# Designing a nanobody against ribonuclease VapC9

The target is the archaeal ribonuclease VapC9.

Target sequence: MKKILLDANFLLLPFESKLDLFGEIERIVGEPHSFFTTKSVKLELERFADLKNKKAVAAGCALSYLLPKIALIEDAGYADDSLFALAKKEKFIVCTNDAGLRSRLRAEKIPTIIMRNHKLALL

Starting nanobody, numbered sequentially along the chain: QVQLQESGGGLVQAGGSLRLSCTVSGRTLSDSTVGWFRQAAGKGREFVAAMVTRYNYTYHTDSVKGRFTISKDSAKNTMYLQMNSLKPEDTAVYYCAHGDVFDYGTDPDDFLNWGQGTQVTVSS

Computed backbone of the complex, before any changes:
Amino acid sequence: MKKILLDANFLLLPFESKLDLFGEIERIVGEPHSFFTTKSVKLELERFADLKNKKAVAAGCALSYLLPKIALIEDAGYADDSLFALAKKEKFIVCTNDAGLRSRLRAEKIPTIIMRNHKLALL
Amino acid sequence: QVQLQESGGGLVQAGGSLRLSCTVSGRTLSDSTVGWFRQAAGKGREFVAAMVTRYNYTYHTDSVKGRFTISKDSAKNTMYLQMNSLKPEDTAVYYCAHGDVFDYGTDPDDFLNWGQGTQVTVSS
């Protein structure tokens, strides 16, 4: 059972584009899997939802529509640090486009899903 | 071509309620953002509430939160604004606005199509 760990910006993608996030991940992983995110990512989305811009609407959609469909891991601290620590401790595939987090994950050889040219790719 | 027709405006006493309707033609409500704006005399159009219809997600300006509720009837291709606990400062022309699913926001420039408006007057 593969474990897919999503950052905040990945949870926004379905509401900022026509991307079928779960369907695209299923296609590129090709194995049984479960979706996860963290309490700190949820808090980050809640902060986005308090803004007065289009990102706030996308975050609201993610919180109301996507979050109920994925497992929430309790954590503390900053979202990127927590995602990295979880991925080091357990076998996760991490979904992120953040350059800093990607660099840290690559250094630890942790598999990563990115969005490049409107497509998802497993690194 | 998308066309919007508002109805349901009128005169009401403070504390009362009204329900506005916006019938959309030329396009189904699916995959849309439909919102309500209002314009008080001598002011610009201000955001009231909207729905991203694909996800049934609604959002409101702070001053109407808890008092106004936006909803839809997909069979009638109609959006509603239920306005409760009305105040004199809610007096305005109310406009329905339509955009595609990604044309959401709170700025009038985020929306593509507009109705002609319906007057709501709240007396003290």

Every structure here, and every gain, loss or neutral effect, is a computational estimate rather than a measurement.

## Trial 1: Y57->D and Y104->L

Pairing Y57->D in the nanobody's CDR2 with Y104->L in CDR3 gives a much poorer predicted binder than the start. Y57 normally lies against the target's V57, G60 and C61. Y104 packs against target K54, V57 and A58 and hydrogen-bonds to the backbone of F15.

Aspartate brings charge to a largely nonpolar patch, and leucine's side chain cannot hydrogen-bond. Either could matter, but the variant has no reliable pose to inspect.

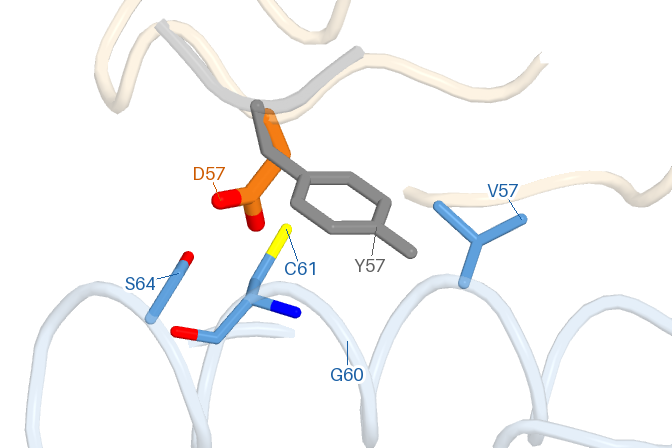
Y57->D laid onto the earlier design's pose near target V57, G60, C61 and S64, with the old side chain gray, the new one orange and target residues blue. In every panel, a dashed line is a polar contact in that particular model; the text follows the consensus of the predictions, so the two can differ.

## Trial 2: Y57->H and F102->R

With Y57->H and CDR3's F102->R, computed binding goes down. The nanobody's F102 rests along target F15, E16, S17 and K18. Arginine might seem a partner for E16, but it also brings positive charge near K18, while histidine shrinks the ring at 57. The pose is too uncertain to separate these effects.

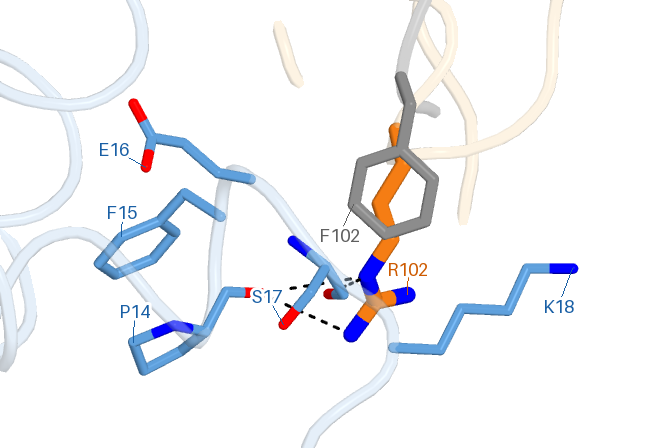
F102->R beside target residues P14 through K18.

## Trial 3: Y104->K

Y104->K is predicted to be damaging. No dependable pose emerges, but lysine probably replaces tyrosine badly here: it lacks a broad ring to cover target V57 and A58, and puts a positive charge beside target K54.

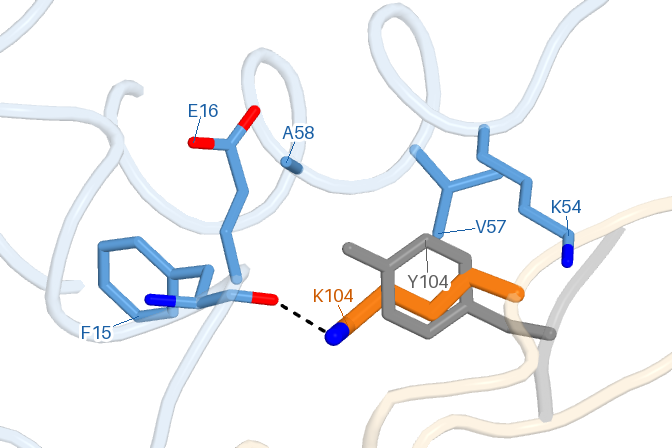
Y104->K with target F15, E16, K54, V57 and A58.

## Trial 4: Y104->E and D110->Y

The CDR3 mutations Y104->E and D110->Y are together expected to hurt. The nanobody's D110 packs against target K54 and forms a salt bridge with it, which tyrosine cannot do. Glutamate at 104 could in principle pair with that lysine, but gives up the aromatic ring. Without a trustworthy pose, both losses remain plausible causes.

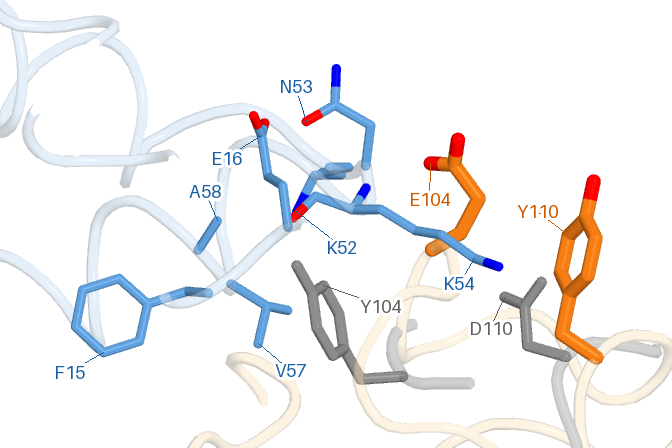
Y104->E and D110->Y laid onto the earlier pose, near target F15, E16, K52, K54, V57 and A58.

## Trial 5: Y57->I

Computed binding falls sharply with Y57->I, and the nanobody's placement becomes uncertain. Being hydrophobic is evidently not enough here. Target G60 has no side chain, so a flat tyrosine ring can probably lie close along the helix in a way that branched isoleucine cannot.

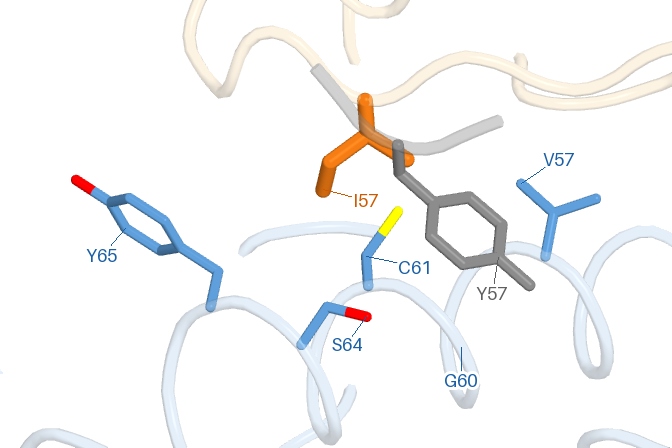
Y57->I near target V57, G60, C61, S64 and Y65.

## Trial 6: Y59->F

Y59->F in CDR2 is predicted to be tolerated, with essentially no change. Phenylalanine leans on target V57 just as tyrosine does, suggesting that the hydroxyl is dispensable. The nanobody's Y104 also picks up packing against target F15, to no clear benefit. The starting design remains the best design so far.

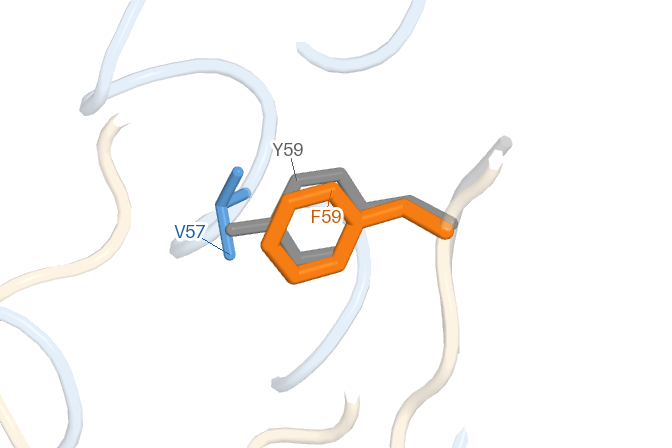
Y59->F next to target V57.

## Trial 7: F102->D and G105->Q

Combining F102->D with G105->Q makes a poorer predicted binder. Aspartate removes the ring lying along target F15 to K18 and may repel E16. The nanobody's G105 only grazes target K54, but glycine allows backbone shapes that glutamine resists, so CDR3 may also be strained. No reliable pose is available to check either idea.

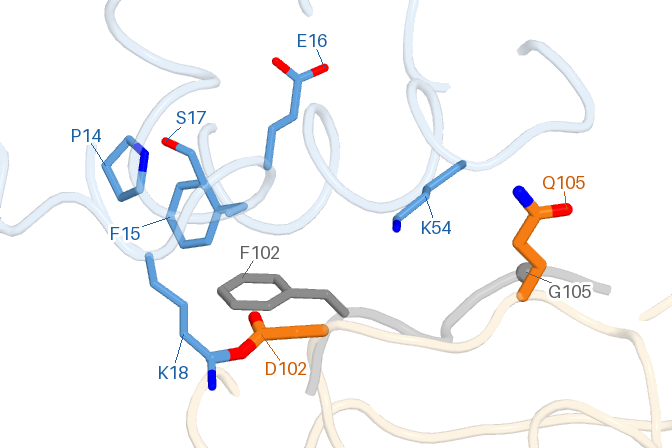
F102->D and G105->Q with target P14 through K18 and K54.

## Trial 8: T53->V and D109->E

With T53->V in CDR2 and D109->E in CDR3, computed binding goes up. Neither position touches the target consistently, before or after. Elsewhere, the nanobody's Y104 gains a backbone hydrogen bond to target K54. A subtle shift in the loops is possible, but the contacts do not show how it would arise or which mutation matters. Both carry forward into the best design so far.

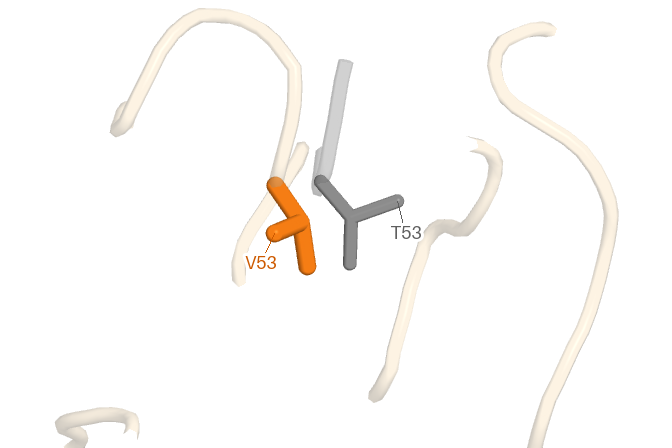
T53->V, with no target residue close enough to be drawn.

## Trial 9: F102->Q and G105->S

F102->Q with G105->S is expected to hurt badly, and leaves no credible pose. Glutamine is uncharged but still polar, and may cover target F15 to K18 less well than phenylalanine. Even a small serine could restrict the loop at 105. As in trial 7, the two positions change together, so neither can be singled out.

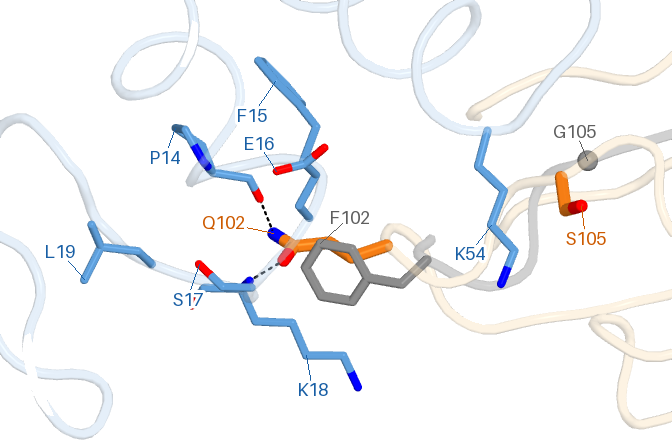
F102->Q and G105->S near target P14 through L19 and K54.

## Trial 10: Y57->H

On its own, Y57->H yields a poorer predicted binder than the best design so far. Histidine still packs against target G60 and C61 but loses V57. Along with the larger penalty for isoleucine, this suggests that the site rewards a flat ring, preferably one as large as tyrosine's.

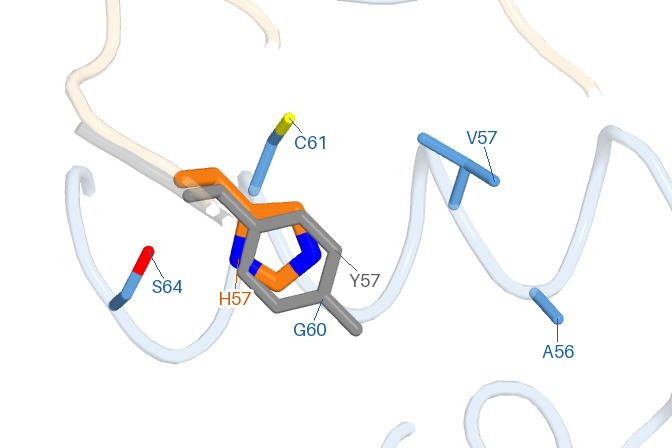
Y57->H with target A56, V57, G60, C61 and S64.

## Trial 11: F102->L

F102->L is predicted to be advantageous. Leucine keeps the packing against target E16, S17 and K18 while dropping F15, so added contact does not explain the gain. A smaller nonpolar side chain may simply fit better against the backbone and hydrocarbon portions of these polar residues. L102 joins V53 and E109 in the best design so far.

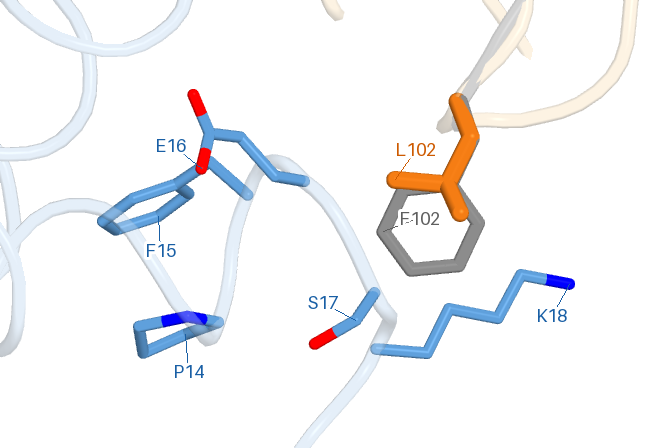
F102->L beside target P14 through K18.

## Trial 12: G105->R and D110->E

Computed binding drops steeply with G105->R and D110->E. In the best design so far, G105 has no consistent target contact and D110 forms its salt bridge with target K54. Glutamate keeps the charge but extends its reach, while arginine adds bulk and a positive charge near that lysine. Either could disturb CDR3, though the pose is too doubtful to say.

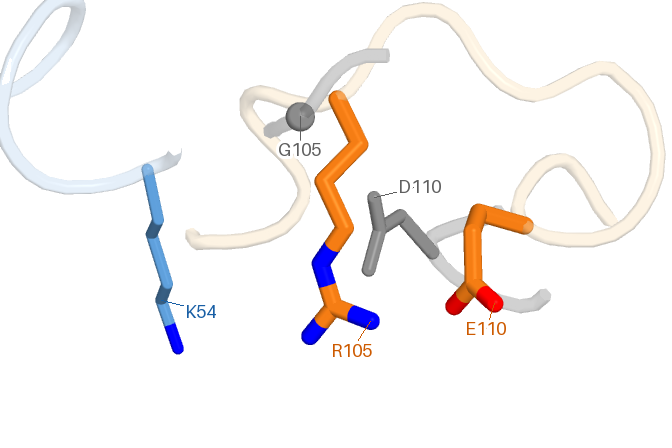
G105->R and D110->E near target K54.

## Trial 13: Y55->R and L102->A

Y55->R in CDR2, together with L102->A, is predicted to be severely damaging. The nanobody's Y55 sits against target F15, C61 and Y65, a hydrophobic cluster that seems ill suited to arginine's charge. Alanine removes most of the side chain covering target E16 to K18. Two packing sites may weaken at once, but there is no dependable pose to confirm it.

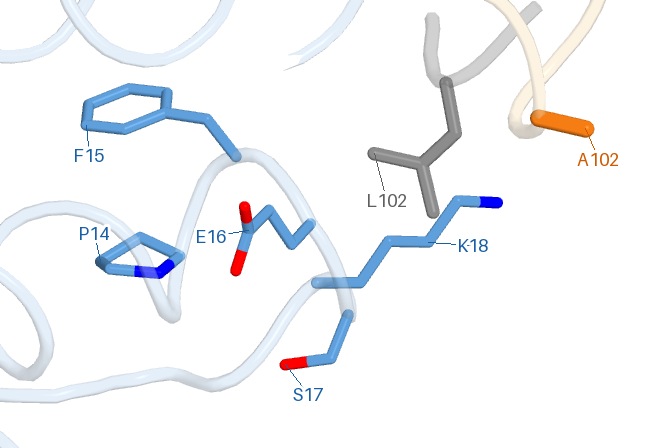
L102->A laid onto the earlier pose, beside target P14 through K18.

## Trial 14: Y59->R

Y59->R makes a far poorer predicted binder, with no convincing placement on the target. Since phenylalanine is tolerated here, losing the hydroxyl is an unlikely cause. More probably, a flexible, charged side chain is a bad substitute for a ring against target V57.

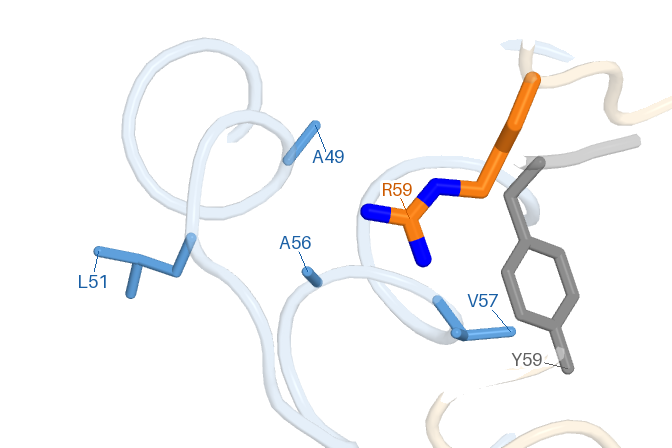
Y59->R near target A49, L51, A56 and V57.

## Trial 15: V52->I and Y55->F

The CDR2 pair V52->I and Y55->F is expected to help. The nanobody's V52 packs against target C61, whereas I52 only brushes V57 and C61. F55 keeps tyrosine's contacts with target F15, C61 and Y65. Y55's initial hydrogen bond to the target's P14 backbone is already absent by this stage, so its hydroxyl may have little to offer.

Nearby, the nanobody's Y57 trades target V57 for S64, and Y104 gains packing against A58. The interface may settle into a better fit, though neither mutation can take sole credit. Both are kept.

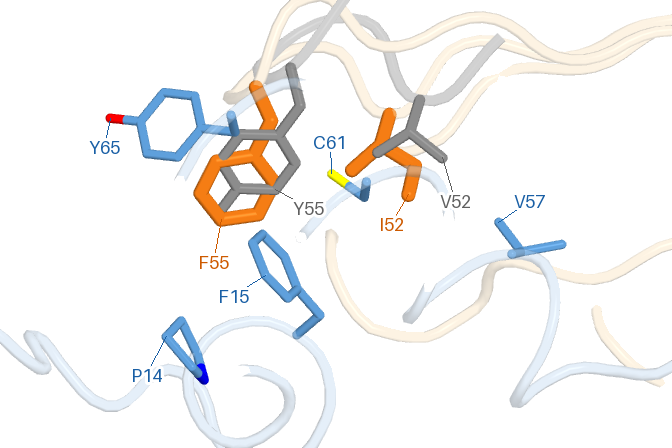
V52->I and Y55->F with target P14, F15, V57, C61 and Y65.

## The resulting design

The best design overall carries V52->I, T53->V, Y55->F, F102->L and D109->E. It is a much better predicted binder than the start, with moderate confidence in the modelled interface.

Final sequence: QVQLQESGGGLVQAGGSLRLSCTVSGRTLSDSTVGWFRQAAGKGREFVAAMIVRFNYTYHTDSVKGRFTISKDSAKNTMYLQMNSLKPEDTAVYYCAHGDVLDYGTDPEDFLNWGQGTQVTVSS

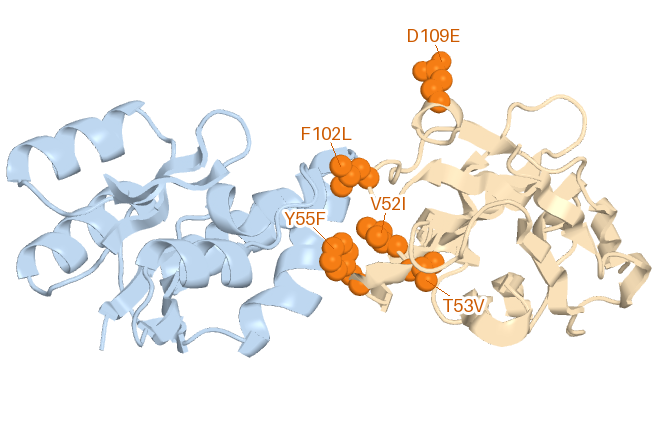
The whole final complex, with the target pale blue, the nanobody pale orange and side chains that differ from the start as orange spheres.

## What VapC9 wants from a binder

The predictions favor aromatic rings along the target's helices. In CDR2, that means F55 against target F15, C61 and Y65, tyrosine at 57 over G60, C61 and S64, and tyrosine or phenylalanine at 59 against V57. In CDR3, Y104 covers target F15, K54, V57 and A58 and hydrogen-bonds to F15 and K54. Position 102 does best with leucine, which spans target F15 to K18 in the final model.

Acidic residues meet the surrounding lysines: the nanobody's framework D62 pairs with target K52, and CDR3's D100 with K18, against which V101 also packs. Neither salt bridge is tested directly.

The predictions argue against charged replacements for the rings, most clearly arginine at 59 and lysine at 104, and against isoleucine or histidine at 57. Variants with a polar residue or alanine at 102, or with G105 or D110 replaced, also fare poorly, though each carries a second mutation that may be responsible.